# Nanobody mutants against the protease Prp

The target is the ribosomal processing cysteine protease Prp from Erysipelothrix.

Target sequence: MIQVIVTRSKDSIERIEVSGHAYTNDPGYDLVCAGVSSVMTGALNGFDQLDDNSELIMNEEPYISIRCMTVNKTNQILLQFVLTQLKTIEFSHSDAIQILEKEDIR

Starting nanobody, numbered sequentially along the chain: EVQLVESGGGLVQPGGSLTLSCAASGSTLIPLRMAWYRQAPGKKRELVAGIFPQGKANYMDSVKGRFTISRDNAKNSVYLQMNSLRAEDTAVYYCAATLLIDGHWEYYWGQGTLVTVSS

Predicted complex (target, then binder):
């Protein structure tokens, strides 16, 4: 199962984390994995190009983190767009991807 | 097939500097991420620094301010400038690249280059 953790602080998205695999004997899970990987690759490239106020982490577990260091209009639009794409996939494939919301109280 | 070749390792005194280089060949794709890892004897391989195509970089805490990662996308190459070297930096340094191929992240590794920091 692919796990997405969204951390919010008040009205802002602070962080999106994506981890895990959807590999099974079920043929539909490979398509979900490819969709999520494509969304997240585009997200990493987009933040790399368009926003100087985010921390990007990727490793081979697999794991991806996009963390907002300073909230601005650009990174909130980008984060919301990424989240919207992931929710679109989850709507049709809730058995392969799960999105969890967290509140970071500071 | 994608191949990564590291160079620039060697023996250096504490306080010295080295520049590691790594070139990727065998593909026209620009990697999503290039990185340097290191492995000291008896320790797990650890991420030293990573860099995305437009230059956004991250570093492990112990090398911040001493090491600088950079990349040249036209040459599919990544560099690690290591300054103020310490004995604890002694390790085999590995170049890594991540590509998205057919909807999956593919990870490629070089053979490693040895850095020894000793008096």
């Amino acid at each position: 199962m692919i796990q997405v953790i969204v951390t919010r602080s008040k009205d802002s998205i602070e962080r999106i984390e994506v981890s895990g695999h959807a590999y099974t004997n079920d043929p539909g899970y490979d398509l979900v994995c490819a969709g999520v990987s494509s969304v997240m690759t585009g997200a990493l490239n987009g933040f790399d190009q368009l926003d100087d106020n985010s921390e990007l982490i990727m490793n081979e577990e697999p794991y991806i983190s996009i963390r907002c260091m300073t909230v601005n209009k650009t990174n909130q639009i980008l984060l919301q767009f990424v989240l919207t794409q992931l929710k679109t996939i989850e709507f049709s494939h809730s058995d392969a991807i799960q999105i969890l919301e967290k509140e970071d109280i500071r | 097939e994608v191949q990564l070749v590291e160079s620039g390792g060697g023996l250096v005194q504490p306080g010295g500097s080295l520049t590691l280089s790594c070139a990727a060949s065998g593909s026209t794709l620009i990697p999503l991420r290039m990185a340097w890892y290191r492995q000291a004897p008896g320790k797990k391989r650890e991420l030293v620094a990573g860099i995305f195509p437009q230059g956004k970089a991250n570093y492990m805490d112990s090398v911040k301010g001493r090491f600088t990662i950079s990349r040249d996308n036209a040459k599919n190459s990544v560099y690690l400038q290591m300054n103020s070297l310490r004995a604890e930096d002694t390790a085999v340094y590995y170049c890594a690249a991540t590509l998205l191929i057919d909807g999956h992240w593919e990870y490629y590794w070089g053979q490693g280059t040895l850095v020894t920091v000793s008096s």

The structures and binding effects described here may be plausible, but all are computed and none is measured.

## 1. What does F52K do in the binder's CDR2?

Predicted affinity falls sharply. The binder's Phe52 rests against the target's Leu44, Asp48 and Leu56, whereas the lysine mutant cannot be placed reliably. Lysine could in principle pair with the aspartate, but the two leucines probably need a broad nonpolar partner.

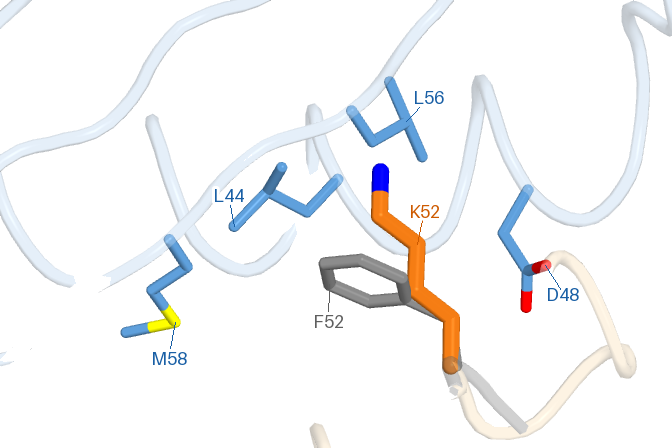
F52K is laid onto the earlier pose, with the old side chain gray, the new one orange and target Leu44, Asp48, Leu56 and Met58 blue. Here and below, any dashes link polar atoms that lie close in one sampled model; only those that persist from model to model count as bonds in the text.

## 2. How do R33L and W105F fare together?

The pair is predicted to be helpful, making this the best design so far. In CDR1, Leu33 keeps arginine's contact with target Met58, and an uncharged side chain may suit that methionine better. In CDR3, Phe105 still meets target Ser37, Met58 and Ile64, but gives up Met40, Pro62 and a hydrogen bond to Thr41. This mutant alone cannot separate the two effects.

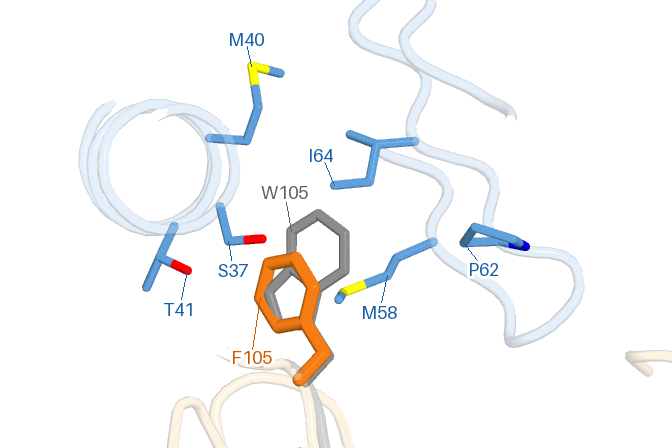
W105F is shown among target Ser37, Met40, Thr41, Met58, Pro62 and Ile64.

## 3. What follows from F52W with P53T?

Predicted affinity drops steeply, and neither edit is kept. No dependable binding arrangement emerges. Tryptophan may be too bulky where binder Phe52 meets target Leu44, Asp48 and Leu56. Binder Pro53 only grazes target Asn45 and Asp48, but its rigid ring may shape CDR2, so either edit could be responsible.

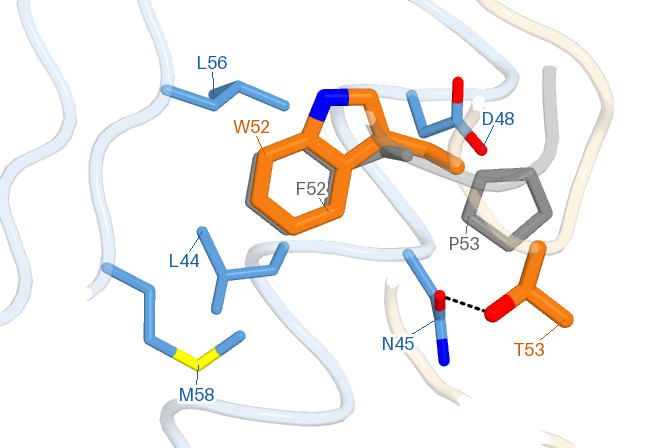
F52W and P53T appear beside target Leu44, Asn45, Asp48 and Leu56.

## 4. What is the effect of G55L and Y107F?

They are predicted to be harmful and are dropped. Binder position 55 only brushes target Asp48, as glycine or leucine. Binder Phe107 stays against target Asn59 and Glu60 but lacks tyrosine's hydrogen bond to the Asn59 backbone. That loss, or the loss of glycine's flexibility, may outweigh new contacts from binder Lys56 and Phe105 to target Ser54 and Thr41, respectively.

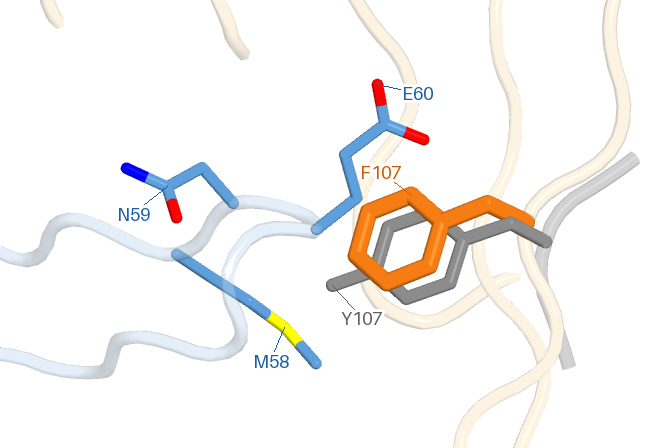
Y107F is shown with target Met58, Asn59 and Glu60.

## 5. What happens with F105W and Y107T?

A large fall in affinity is predicted, so mutant 2 remains the best design so far. There, binder Phe105 touches target Ser37, Met58 and Ile64, while binder Tyr107 lies along the target's Asn59 and Glu60. The new mutant has no trustworthy pose to compare, though threonine may be too short to stand in for tyrosine.

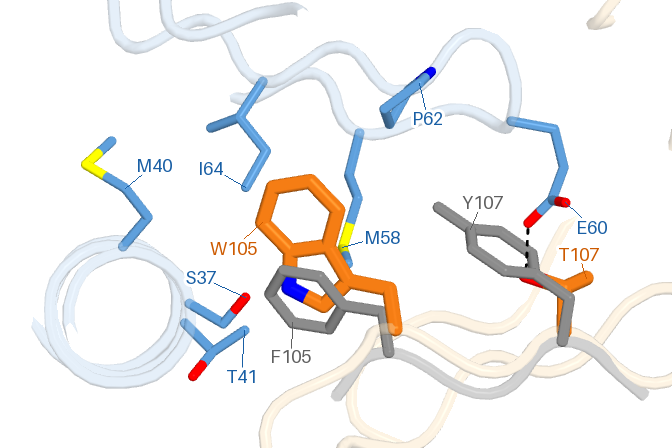
F105W and Y107T appear with target Ser37, Thr41, Met58, Glu60 and Ile64.

## 6. What does F105W do alone?

It is predicted to be harmless, leaving affinity about level, and is not adopted. Binder Trp105 adds contact with target Met40 and a hydrogen bond to Thr41, with no evident net benefit. By inference, R33L accounts for the gain in mutant 2, and Y107T for the loss in mutant 5.

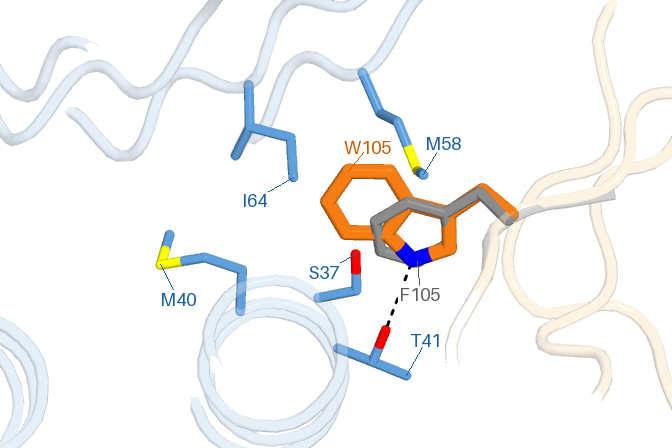
F105W is shown with target Ser37, Met40, Thr41, Met58 and Ile64.

## 7. How does the design respond to L100F?

Predicted affinity rises, and L100F joins the best design so far. In CDR3, Leu100 reaches only target Thr41, while phenylalanine also covers Ser37 and Ser38 on the same helix. Such small side chains plausibly leave room for a flat ring to lie close. The gain comes even though binder Tyr107 loses its hold on target Asn59.

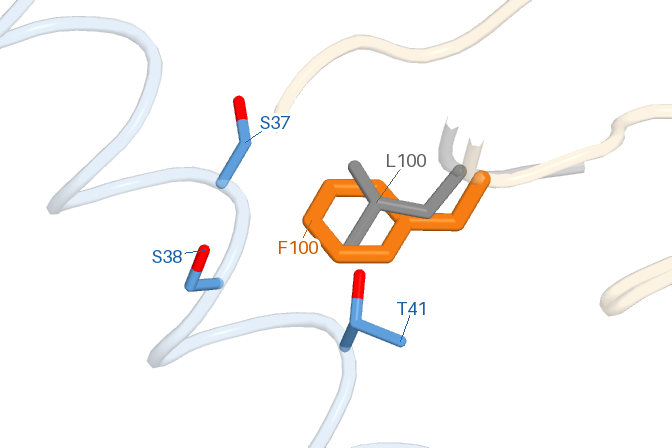
L100F is shown beside target Ser37, Ser38 and Thr41.

## 8. What comes of pairing Q54A with F105W?

Affinity is predicted to rise, and both edits are carried forward. Binder Ala54 keeps glutamine's contacts with target Asp48 and Gln49, including a hydrogen bond from its own backbone to Asp48, so the long side chain seems dispensable. Binder Trp105 regains target Met40 and the bond to Thr41, and the backbone of binder Gly103 now bonds to target Ser37. F105W was neutral earlier, which hints at Q54A, but Phe100 is now present and the credit stays uncertain.

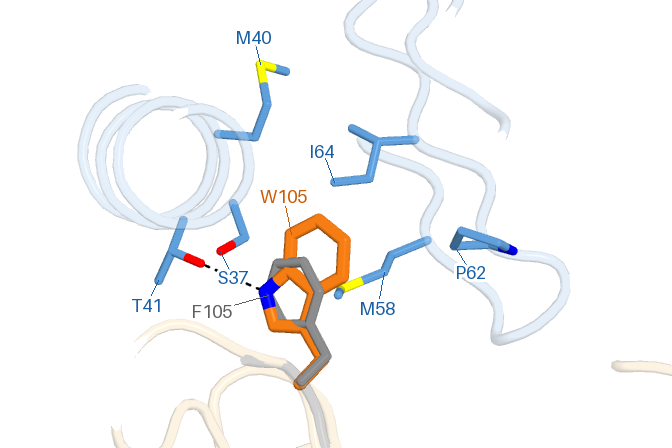
F105W appears among target Ser37, Met40, Thr41, Met58, Pro62 and Ile64.

## 9. Where do L32Y and A54M lead?

The combination is predicted to be very harmful and is set aside. Beforehand, binder Leu32 nestles against target Thr41, Leu44 and Met58, and binder Ala54 against target Asp48 and Gln49. Afterward, the nanobody's position is uncertain. Both edits add bulk, so crowding is possible at either site.

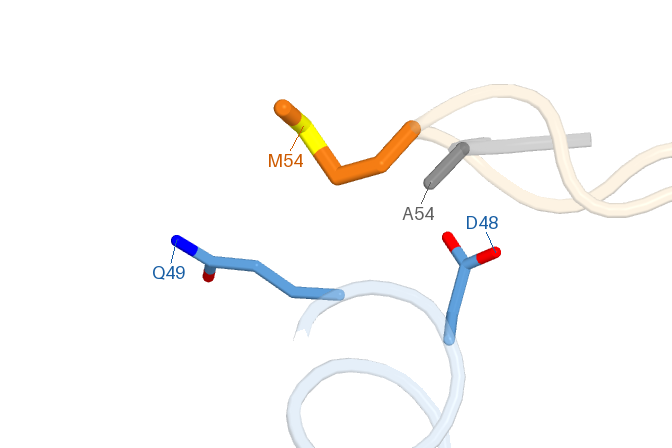
A54M is shown next to target Asp48 and Gln49.

## 10. What do L33P and N58H change?

Predicted affinity falls far below that of mutant 8, still the best design so far. Binder His58 keeps asparagine's hydrogen bond to the backbone of target Leu56 and adds packing against Leu56 and Ile57. In CDR1, however, Pro33 loses target Met58, and neighboring Leu32 loses target Thr41, Leu44 and Met58. Proline may distort the loop, though its effect is not isolated.

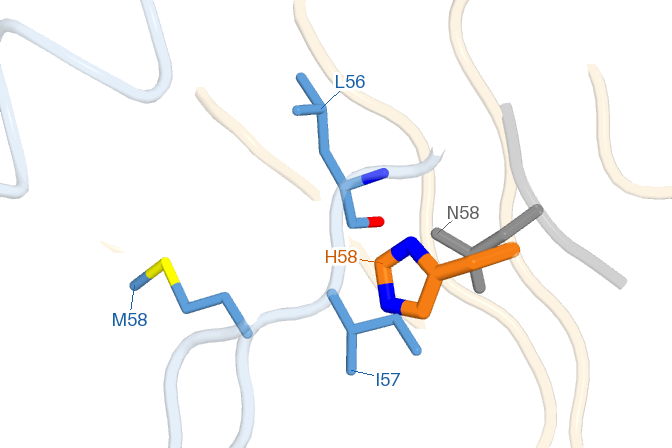
N58H is shown with target Leu56, Ile57 and Met58.

## 11. How does A54L with F100M compare?

It lowers predicted affinity greatly and is not retained. Binder Leu54 touches the same residues as alanine. Binder Met100 keeps target Ser37 but not Ser38 or Thr41, suggesting that a flexible chain covers this helix less well than a ring. The binder also loses Leu32's contact with target Thr41 and Gly103's bond to target Ser37. Either edit may contribute.

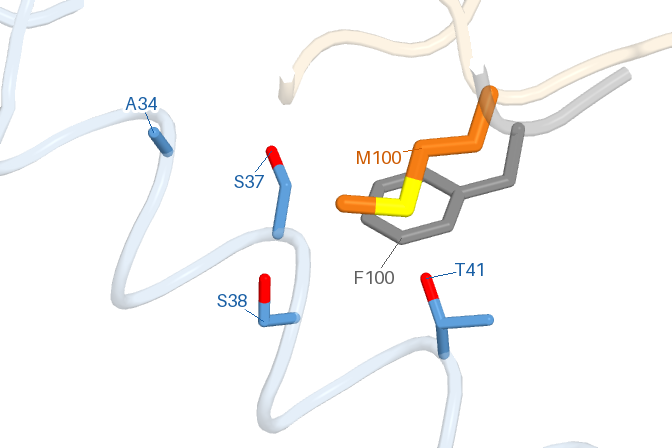
F100M appears beside target Ala34, Ser37, Ser38 and Thr41.

## 12. What about N58S with W105L?

Predicted affinity falls, so both are discarded. Binder Ser58 lacks asparagine's hydrogen bond to the backbone of target Leu56. Binder Leu105 merely skims target Thr41, Met58 and Ile64, without tryptophan's broad packing or hydrogen bond, and binder Gly103 lets go of target Ser37. Both replacements may be too short for their sites.

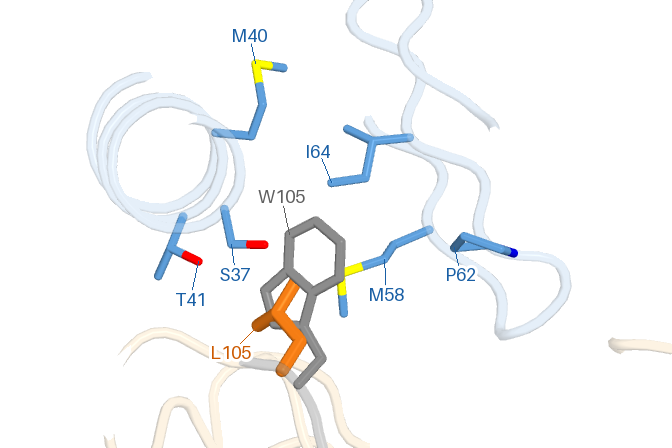
W105L is shown among target Ser37, Met40, Thr41, Met58 and Ile64.

## 13. What does L32G do by itself?

This edit is predicted to be strongly harmful, and leucine stays. With no side chain, binder Gly32 abandons target Thr41, Leu44 and Met58 and only grazes Asn45. CDR3 loosens too: Phe100 loses target Thr41, Gly103 its bond to target Ser37, and Trp105 target Met40. New contacts, including a backbone bond from binder Pro31 to target Asn45, do not compensate. Leucine therefore appears to be a nonpolar anchor.

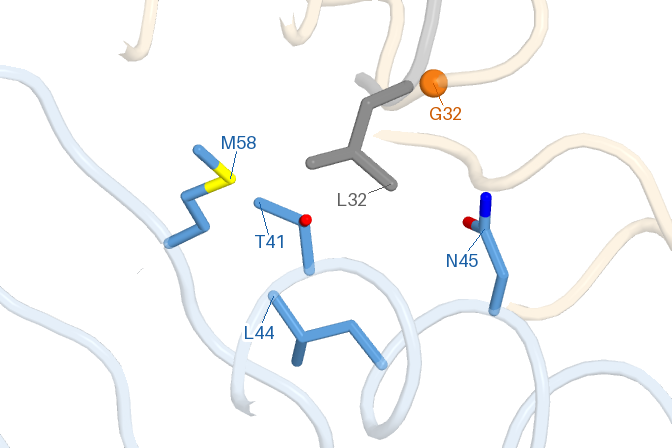
L32G is shown with target Thr41, Leu44, Asn45 and Met58.

## 14. How do G55Y and W105L turn out?

Together they reduce predicted affinity, leaving the best design so far unchanged. Binder Tyr55, like glycine, has only glancing contact with target Asp48. Binder Leu105 retains just target Met58 among tryptophan's partners, while binder Leu32 and Gly103 lose target Leu44 and Ser37, respectively. The resemblance to mutant 12 points toward W105L without isolating it.

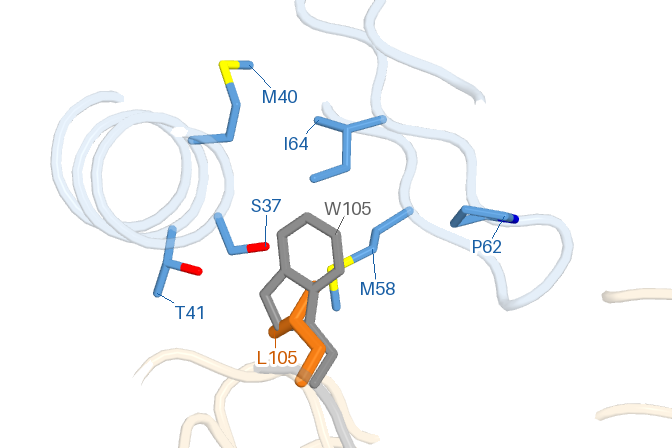
W105L appears with target Ser37, Met40, Thr41, Met58 and Ile64.

## 15. What results from G55N and G103V?

Predicted affinity falls steeply, and both glycines are retained. Binder Asn55 hardly engages target Asp48. Binder Val103 touches target Ala34 but loses glycine's backbone bond to Ser37. Nearby, binder Trp105 switches its hydrogen bond from target Thr41 to Ser37, and binder Phe100 and Leu32 lose target Thr41 and Met58, respectively. Branched valine may reshape CDR3, although G55N could also matter.

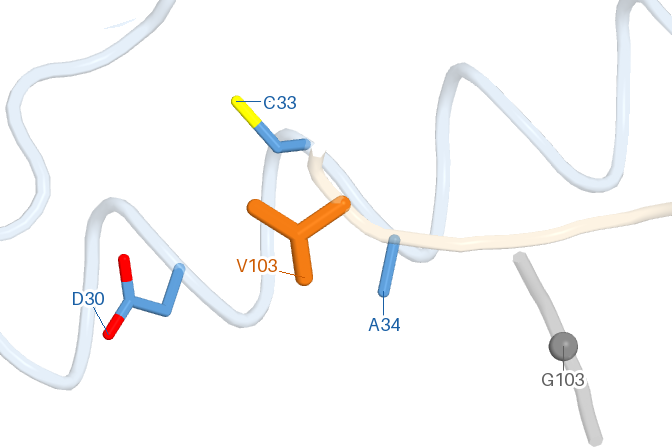
G103V is shown near target Asp30, Cys33 and Ala34, with the old binder laid onto the new pose.

## 16. What happens when L32F accompanies P53E?

The pair is predicted to be very harmful and goes no further. Binder Phe32 keeps target Thr41 and Met58 but misses Leu44. Binder Glu53 gains a backbone bond to target Asp48, which proline scarcely reached, yet brings a like charge near it. Binder Ala54, Thr98 and Trp105 lose target Gln49, Met58 and Met40, respectively. Poor ring fit, repulsion or altered loop shape could each contribute.

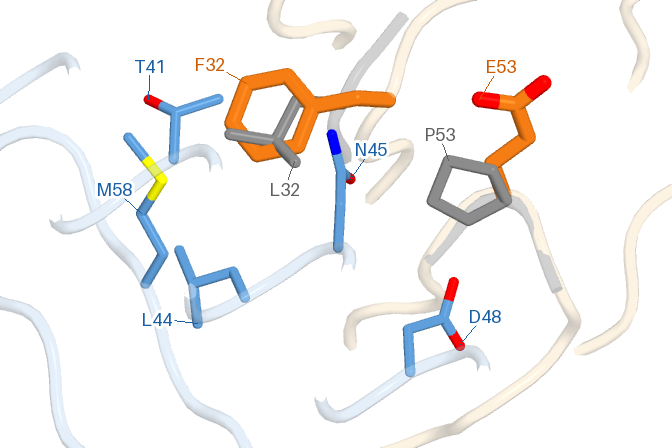
L32F and P53E appear with target Thr41, Leu44, Asn45, Asp48 and Met58.

## 17. How does L33N combine with W105L?

Predicted affinity falls a long way, and neither edit is adopted. Binder Asn33 still touches target Met58, which is also the only partner left to binder Leu105. Binder Leu32 loses target Thr41, Leu44 and Met58, as in mutant 10. Both mutants replace binder Leu33, suggesting that this position helps seat its neighbor.

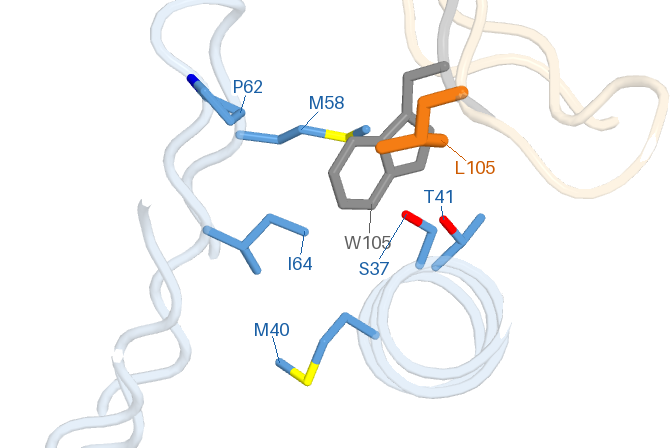
W105L is shown beside target Ser37, Met40, Thr41, Met58 and Ile64.

## Which design ranks highest?

Mutant 8 does, with predicted affinity far above the start. It carries R33L, Q54A and L100F, with position 105 back at its original tryptophan.

Final sequence: EVQLVESGGGLVQPGGSLTLSCAASGSTLIPLLMAWYRQAPGKKRELVAGIFPAGKANYMDSVKGRFTISRDNAKNSVYLQMNSLRAEDTAVYYCAATLFIDGHWEYYWGQGTLVTVSS

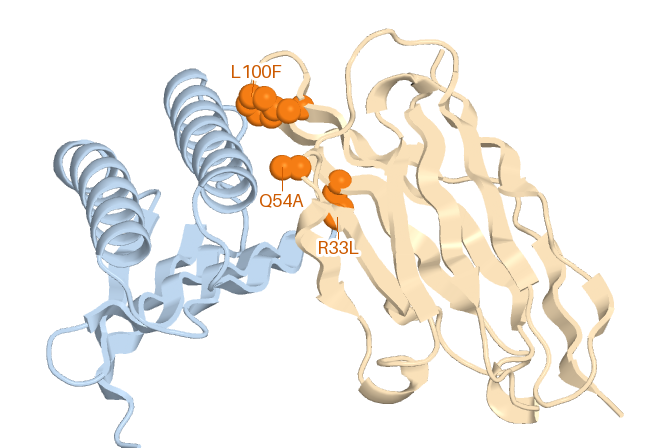
The whole final complex shows the target in pale blue, the binder in pale orange and side chains that differ from the start as orange spheres.

## What does this target want from a binder?

The predictions favor well-fitted nonpolar side chains across the target's helix and adjacent strands. Binder Leu32 spans target Thr41, Leu44 and Met58, with binder Leu33 alongside, and binder Phe52 covers target Leu44, Asp48 and Leu56. In CDR3 they favor rings: Phe100 over target Ser37, Ser38 and Thr41, tryptophan or phenylalanine at 105 by target Met58 and Ile64, and Tyr107 by target Glu60.

Around this core, the favored design has a small Ala54 and a Gly103 whose backbones bond to target Asp48 and Ser37, respectively, while binder Lys56 and Asn58 bond to the target's backbone.

The predictions argue most directly against glycine at binder position 32 and lysine at 52. Paired edits also suggest avoiding, on the binder, aromatics at 32, proline or asparagine at 33, methionine at 100, leucine at 105, threonine at 107, and replacement of Pro53, Gly55 or Gly103.